Student: This site on a DUF2344 domain-containing protein from Bacillota mixes acidic and basic side chains with nonpolar patches and exposed backbone. How can a nanobody cover it while making up for the water those polar groups lose?

The target sequence is: MIIRVKFTKKNYLKYISHLDLMRLFQRAFRRGHIPIKYSGGFNPQPKFSIANPLALGIESIEEYMDIDLYKKISTKDFIEIMNKELPDGIRILEAKYTEDKRSISSLISWSYYEIKFTAKKLNNKDEFQDLIGEWLKEDKIIIKKIRRKGNKITERDQDIKSFIGNIVIKDFSSKEDANTESVVRIDCLLKAGDKGNLKPTDFLDAMEKYLDVGIDFDTVEIKRLELFAEEKGRILSPM

The starting nanobody is: EVQLVESGGGVVQPGGSLRLSCVASRIDFSSYVFAWYRQTPGNQRDWLATIFENGQTLYADSVKGRFTVSRDNAKNTVYLQMNSLRPEDTALYYCRDTSTGYWGQGTLVTVSS

Backbone model:
Amino acid sequence: MIIRVKFTKKNYLKYISHLDLMRLFQRAFRRGHIPIKYSGGFNPQPKFSIANPLALGIESIEEYMDIDLYKKISTKDFIEIMNKELPDGIRILEAKYTEDKRSISSLISWSYYEIKFTAKKLNNKDEFQDLIGEWLKEDKIIIKKIRRKGNKITERDQDIKSFIGNIVIKDFSSKEDANTESVVRIDCLLKAGDKGNLKPTDFLDAMEKYLDVGIDFDTVEIKRLELFAEEKGRILSPM
Amino acid sequence: EVQLVESGGGVVQPGGSLRLSCVASRIDFSSYVFAWYRQTPGNQRDWLATIFENGQTLYADSVKGRFTVSRDNAKNTVYLQMNSLRPEDTALYYCRDTSTGYWGQGTLVTVSS
């Protein structure tokens, strides 16, 4: 039976790898005596999966995981037990048994991000809004994807126009006496999952290439706020 | 910690109208993004509408033209005006603060003759 779980990845824990996050959950399952199923064979592995793995250094208030249990426990007890064993910054917020045959990984279709950065060539919010508007009028937005398989390096163009849902300027403030520099905070909806995936860093690279606003990539802070499923034109919370 | 309280649900006939409210506390309301969802038993929460801090709005196709989301920053309140209600609009309606991920408790809307 599948329990579907919403959790956070915050504070210094945003800097642990996906593999380390998996190990952290495995330890929590063991210490909490969670009745998780294991794979067969000589090296059994606990059966759980984390949807749309979060890139290193990105904070999130909404990550999802499916866990395959051999024994039903109350969702209240599951949350309480797990939160006792999890480090600060990773909290189970919600848990629900699901009859959905699709994995949480296959359900996720969109990621919603907040991105904060300094723009060294931009001091006017309306100018930024206009530049974004002109960018999104383009028929195509092409990025170069580099793939490495062993010794093979290939490069291909990818059109990401349909991978950008919307962009909203949340905050805009000009820095002190630097009349060309601003601190900017945006929300953006970016395609996620098997039918297309746009990393927020690739999105920012594409935006800077077109807008030329002087994004200082050393100042970029990214937070994932929401993940969505999509089904027959409906946008759904994964739970 | 954010606290969201929905109200305004009730029973209404098909073709009728209803206005839902969501009062938010413990936040700088004017800088937060809010969304409305609905849920029927055994189903996931359907996204309906989002209102951004700058007043920009987005709607799901199923409610576009019938539902209107709005905000009153002076009252820390988000509204969902629902017109031309149909039996399939019967659901538990939730407000969500998308900036922090917190949900309200929901308010029930029943559309029946």
């Amino acid at each position: 039976m599948i329990i579907r779980v919403k959790f956070t990845k915050k504070n210094y824990l945003k800097y642990i790898s996906h593999l380390d996050l998996m190990r952290l959950f495995q330890r929590a399952f063991r210490r909490g005596h969670i009745p998780i199923k294991y794979s067969g064979g000589f090296n059994p592995q606990p059966k759980f999966s984390i949807a749309n793995p979060l890139a290193l250094g990105i904070e999130s208030i909404e990550e999802y995981m499916d866990i395959d249990l051999y024994k039903k426990i109350s969702t209240k007890d599951f949350i309480e037990i797990m939160n006792k064993e999890l480090p600060d910054g990773i909290r189970i917020l919600e848990a629900k048994y699901t009859e959905d045959k699709r994995s949480i990984s296959s359900l996720i279709s969109w990621s919603y991000y907040e991105i904060k950065f300094t723009a060294k060539k931009l001091n006017n919010k309306d100018e930024f809004q206009d530049l974004i508007g002109e960018w999104l009028k383009e028929d195509k937005i092409i990025i170069k994807k580099i793939r490495r398989k062993g010794n093979k390096i290939t490069e291909r163009d990818q059109d990401i126009k349909s991978f950008i849902g919307n962009i909203v300027i949340k905050d805009f403030s000009s820095k002190e006496d630097a009349n060309t520099e601003s601190v900017v905070r945006i929300d953006c909806l970016l395609k996620a999952g098997d039918k297309g995936n746009l990393k927020p860093t690739d999105f920012l690279d594409a935006m800077e290439k077109y807008l030329d606003v002087g994004i200082d990539f050393d100042t970029v802070e990214i937070k994932r706020l929401e993940l969505f499923a999509e089904e027959k034109g409906r946008i759904l919370s994964p739970m | 910690e954010v606290q969201l309280v929905e109200s305004g649900g009730g029973v209404v006939q098909p073709g009728g109208s209803l206005r839902l409210s969501c009062v938010a506390s413990r936040i700088d309301f004017s800088s937060y993004v809010f969304a409305w969802y609905r849920q029927t038993p055994g189903n996931q929460r359907d996204w309906l509408a989002t209102i951004f801090e700058n007043g920009q709005t987005l709607y799901a196709d199923s409610v576009k033209g019938r539902f209107t989301v709005s905000r009153d920053n002076a009252k820390n309140t988000v509204y969902l005006q629902m017109n031309s209600l149909r039996p399939e609009d019967t659901a538990l309606y939730y407000c969500r603060d998308t900036s922090t991920g917190y949900w309200g408790q929901g308010t029930l809307v029943t559309v029946s003759s």

Tutor: Nothing here has been made or tested; structures and binding effects alike are predictions. Numbering is sequential along each chain, not by an antibody scheme.

At the start, binder framework residues Q44 to W47 lie along the target's I235 to P238, CDR2 rests against target strands, and R96 in CDR3 pairs with the target's E62 and E226. Each variant is compared with the parent sequence, meaning the best design so far.

Student: The binder's L58, in CDR2, rests against the target's N166. How does L58->A alter recognition of the target?

Tutor: Predicted recognition worsens sharply. The variant has no reliable bound position, so its contacts are unknown. Alanine probably cannot reach the surface that leucine covers.

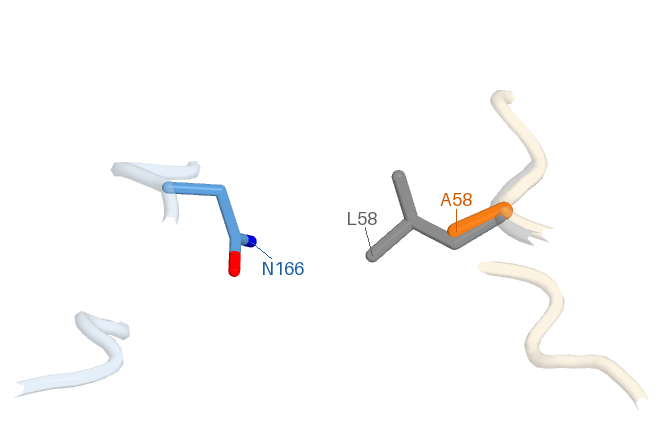
L58->A near target N166, overlaid on the parent's pose, with the old side chain gray, the new one orange and target residues blue. The close-ups each come from a single predicted structure, whose polar contacts are dashed; the text counts only contacts that most of the models share.

Student: The binder's F52, also in CDR2, lies against the target's Y112 and V168. Would F52->R compromise the binder's hold?

Tutor: Yes, the predicted hold is far weaker, and the binder's placement becomes uncertain. Arginine likely suffers from bringing a charge onto a patch that suits a nonpolar ring.

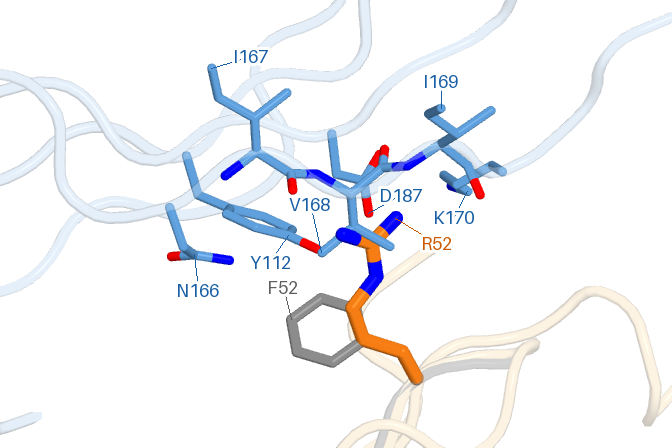
F52->R, overlaid on the parent's pose, with target residues including Y112, V168 and K170.

Student: Does F52->L, at that same contact with target Y112 and V168, give better affinity than the parent sequence has?

Tutor: No, predicted affinity is much poorer, with no dependable arrangement to inspect. Leucine is hydrophobic too, which suggests that the ring's size or flatness matters.

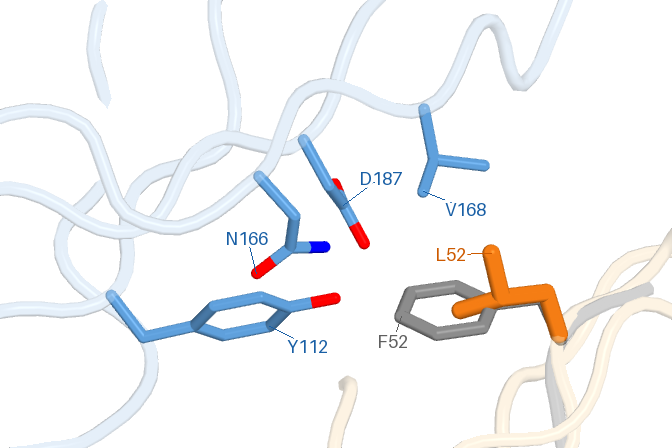
F52->L, overlaid on the parent's pose, with target Y112, N166, V168 and D187.

Student: The binder's S31, in CDR1, has no consistent contact with the target. Is S31->Y a gain, a loss or neutral for binding?

Tutor: A predicted loss. Where the variant sits is unclear, and since serine has no steady interaction to lose, the contacts do not explain the result.

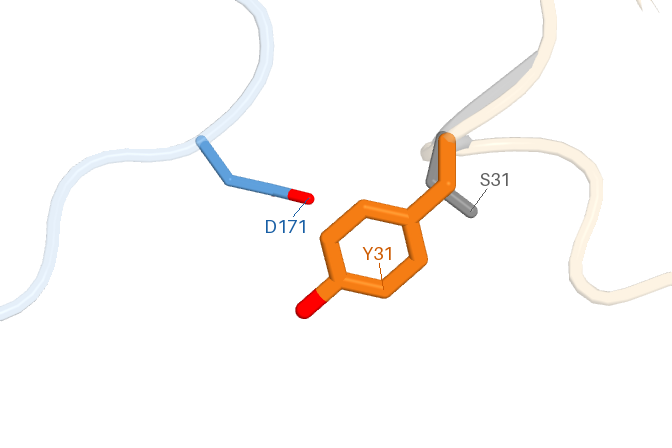
S31->Y, overlaid on the parent's pose, with target D171.

Student: F52->I puts a beta-branched side chain where the binder's ring meets target Y112 and V168. Is that harmful or helpful to the complex?

Tutor: Very harmful in the prediction, which gives no settled binding geometry. Isoleucine carries its bulk near the backbone and probably cannot reproduce the ring's broad face.

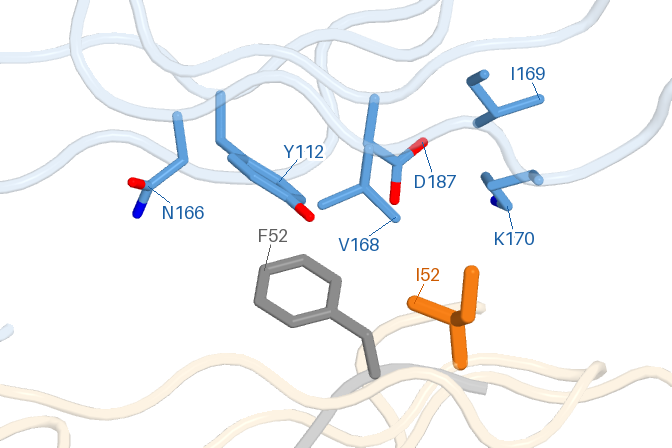
F52->I with target residues including Y112, V168 and D187.

Student: Would L58->S, replacing the binder leucine beside target N166 with a small polar residue, disrupt binding?

Tutor: Yes, predicted binding is severely disrupted, and no trustworthy placement emerges. Serine can hydrogen-bond to asparagine in principle, but here it is probably too short and gives up leucine's packing surface.

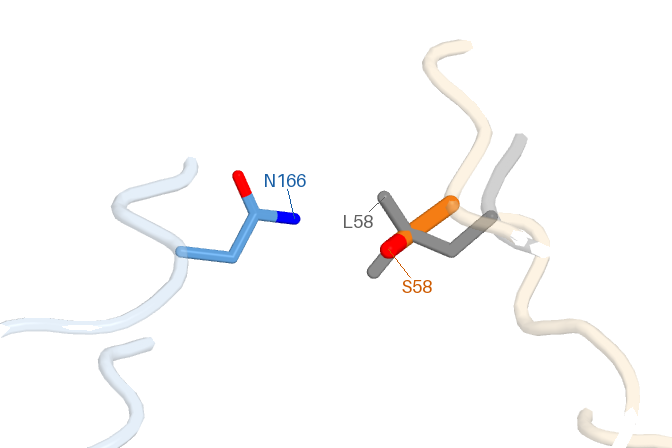
L58->S with target N166.

Student: The binder's T98, in CDR3, only grazes the target's I61, L225 and E226. How does T98->K alter recognition?

Tutor: Predicted recognition improves. K98 forms a salt bridge with target E226, a strand residue already engaged by binder Y37 and R96. Lysine's length and positive charge likely turn a marginal contact into a useful one. T98->K joins the parent sequence.

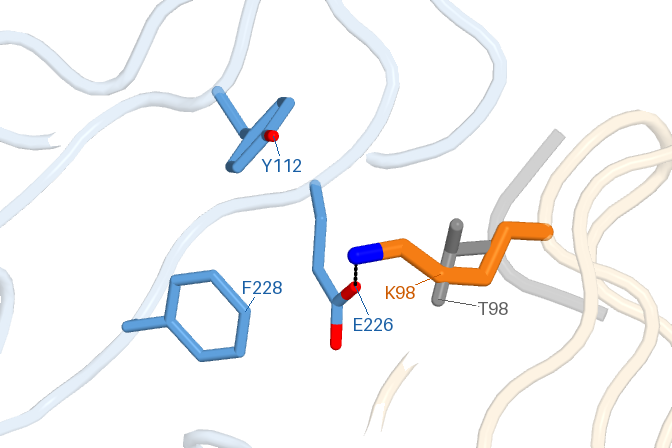
T98->K with target Y112, E226 and F228.

Student: Next door, the binder's S99 brushes I61 in a target loop. Would S99->W compromise the hold?

Tutor: Yes, the hold is expected to weaken greatly. The new contacts cannot be assigned with confidence, but a large, rigid indole may not fit at this edge of the interface.

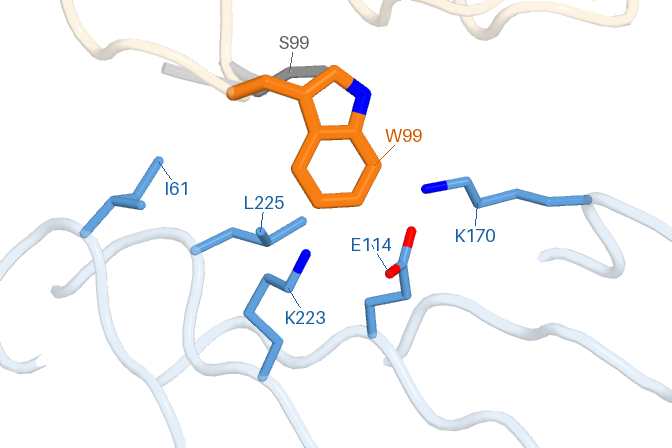
S99->W, overlaid on the parent's pose, with target residues including I61 and L225.

Student: With K98 present, the binder's F52 sits against target V168, K170 and D187. Does F52->M give better affinity than the parent sequence has?

Tutor: No, computed affinity is far poorer, and the bound arrangement is unresolved. Methionine is nonpolar and adaptable, but its flexible chain probably makes a poor substitute for a rigid aromatic surface.

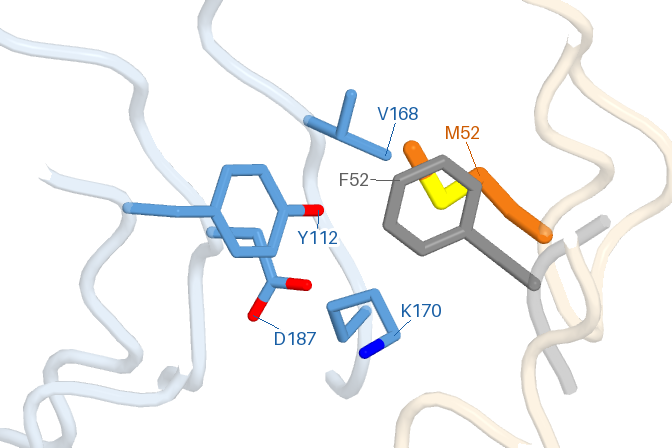
F52->M with target Y112, V168, K170 and D187.

Student: L58->T changes the binder residue resting on target N166 to threonine. Gain, loss or neutral?

Tutor: A large predicted loss. T58 only skims N166, consistent with a shorter side chain failing to fill the space that leucine occupies.

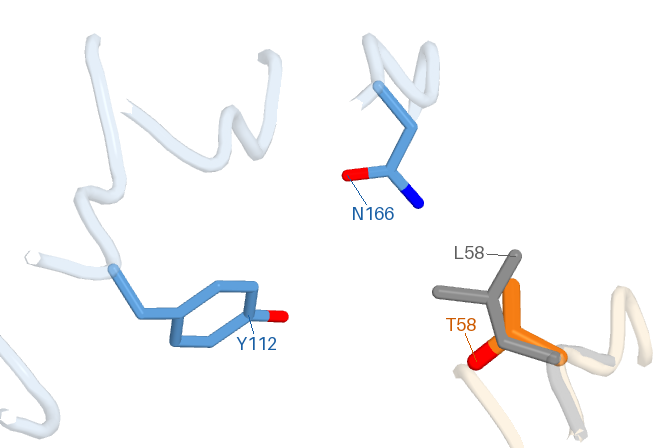
L58->T with target Y112 and N166.

Student: L58->I keeps the size and nonpolar character of the binder's leucine against target N166. Is it harmful or helpful?

Tutor: It is predicted to be very harmful, and the binder cannot be placed reliably. Isoleucine branches one carbon nearer the backbone than leucine, so shape seems to matter here, whether for meeting the target or for supporting CDR2.

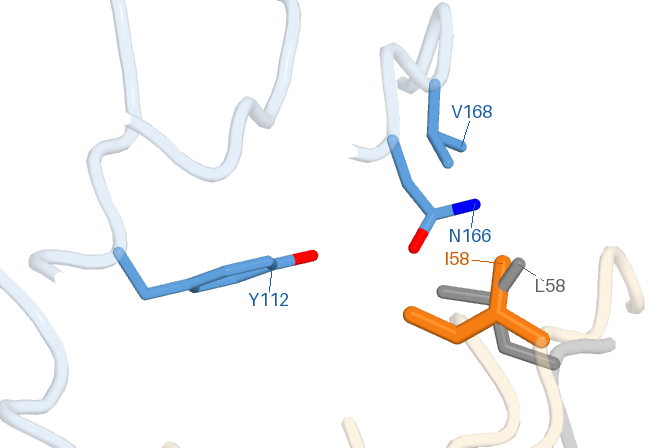
L58->I with target Y112, N166 and V168.

Student: The binder's G101, in CDR3, makes glancing contact with target K6 and I61. Would G101->Y disrupt binding?

Tutor: Yes, modelled binding deteriorates greatly, leaving no clear picture of the complex. There may be no room for a ring, or the loop may need backbone angles that glycine adopts most easily.

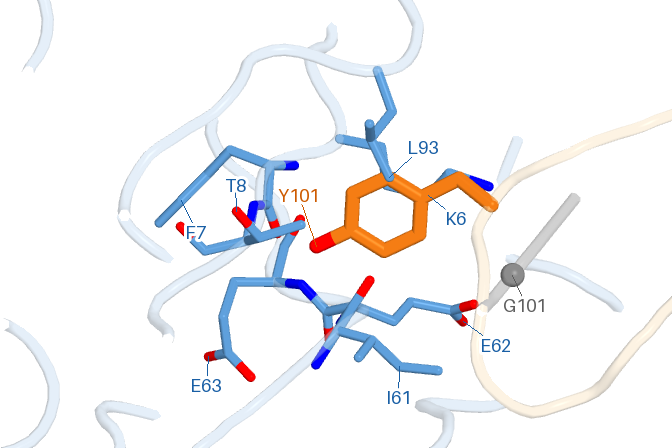
G101->Y, overlaid on the parent's pose, with target residues including K6, I61 and E62.

Student: The binder's V33, in CDR1, lightly touches target K170. How does V33->T alter recognition?

Tutor: Recognition is predicted to improve. T33 touches K170 just as lightly, so the contacts do not explain why. Swapping a methyl for a hydroxyl keeps nearly the same shape and may suit the polar surroundings. The parent sequence now carries V33->T and T98->K.

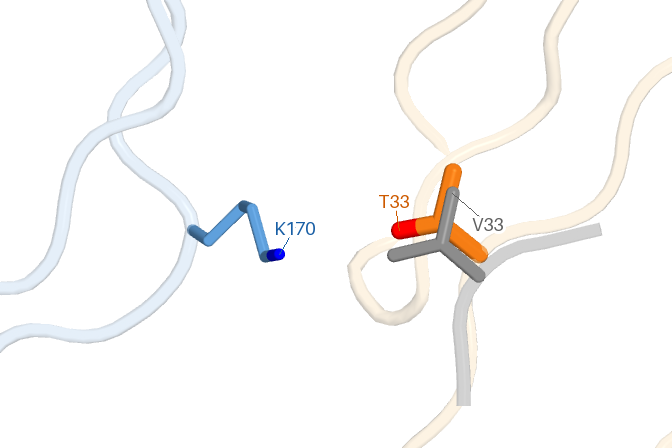
V33->T with target K170.

Student: The binder's Q56, in CDR2, hydrogen-bonds to the backbone of target I169. Would Q56->V compromise the hold?

Tutor: Yes, the computed hold is much weaker, with the binder's position in doubt. Valine's side chain cannot hydrogen-bond, so the edit probably leaves a backbone group on that target strand without its partner.

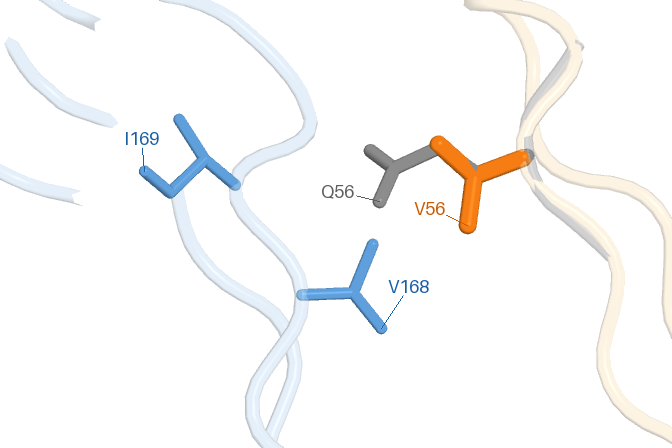
Q56->V, overlaid on the parent's pose, with target V168 and I169.

Student: The binder's E53, in CDR2, lies against target K170. Does E53->D give better affinity than the parent sequence has?

Tutor: No, predicted affinity is far poorer. D53 loses that packing and sits near the target's D171. Shortening the side chain by one carbon apparently moves its negative charge to where another acid repels it.

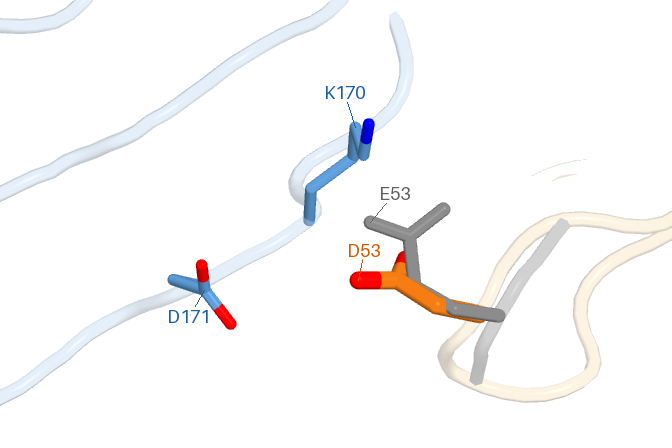
E53->D with target K170 and D171.

Student: The binder's S99 now makes faint contact with target I61 and L225. Is S99->K a gain, a loss or neutral?

Tutor: A predicted gain. K99 merely brushes I61 and forms no salt bridge, so direct contacts offer no explanation. Unlike tryptophan, lysine may bend toward solvent, and its charge might complement target acids at a distance. S99->K is kept.

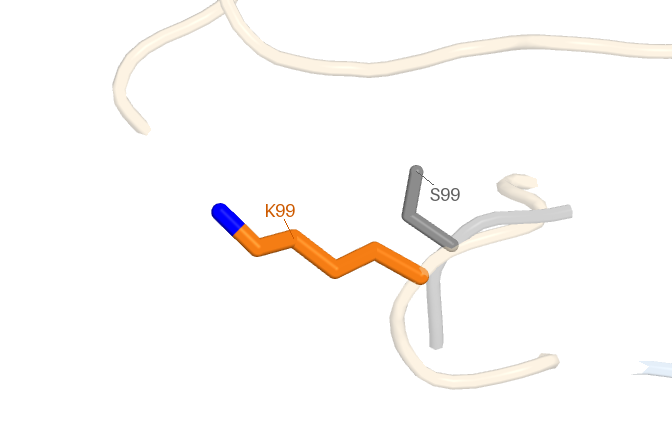
S99->K, with no target residue close enough to be drawn.

Student: Which design ranks best overall?

Tutor: The one combining V33->T, T98->K and S99->K. It is predicted to bind far better than the start, and its interface is modelled with confidence.

Its sequence is: EVQLVESGGGVVQPGGSLRLSCVASRIDFSSYTFAWYRQTPGNQRDWLATIFENGQTLYADSVKGRFTVSRDNAKNTVYLQMNSLRPEDTALYYCRDKKTGYWGQGTLVTVSS

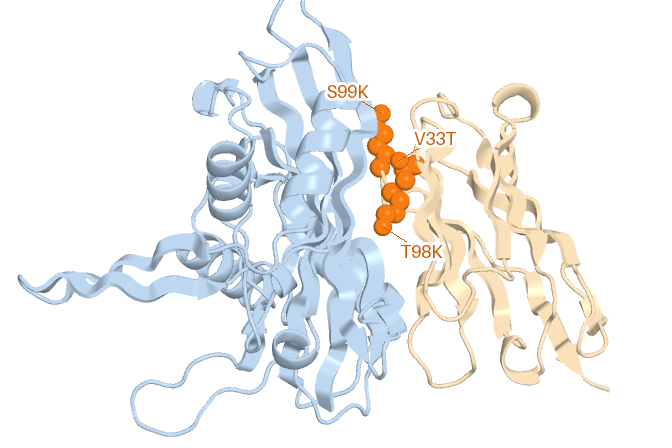
The whole final complex, with the target pale blue, the binder pale orange and the side chains that differ from the start as orange spheres.

Student: What does this target want from a binder?

Tutor: The predictions favor a closely fitted CDR2. That means an aromatic F52 against target V168, K170 and D187, and leucine at 58 against target N166 and V168. It also means polar groups with enough reach: binder N54 and Q56 hydrogen-bond to the target's strand backbone, while E53 lies against target K170 and forms a salt bridge with R185.

In CDR3 they favor positive charge. Binder R96 pairs with target E62 and E226 despite the nearby target K6, and binder K98 pairs with E226 while resting against target Y112. Lysine at 99 and, in CDR1, threonine at 33 are preferred too, for less certain reasons.

The framework supplies the rest of the modelled interface, although no variant probes it. Binder Y37 hydrogen-bonds to target E226, binder R45 and D46 form salt bridges with target E94 and R234 respectively, and binder Q44, R45 and W47 hydrogen-bond to backbone near the target's C terminus.

The predictions argue against aliphatic residues or arginine at binder position 52, smaller or beta-branched residues at 58, a shorter acid at 53, valine at 56, and bulky aromatics at 31, 99 and 101.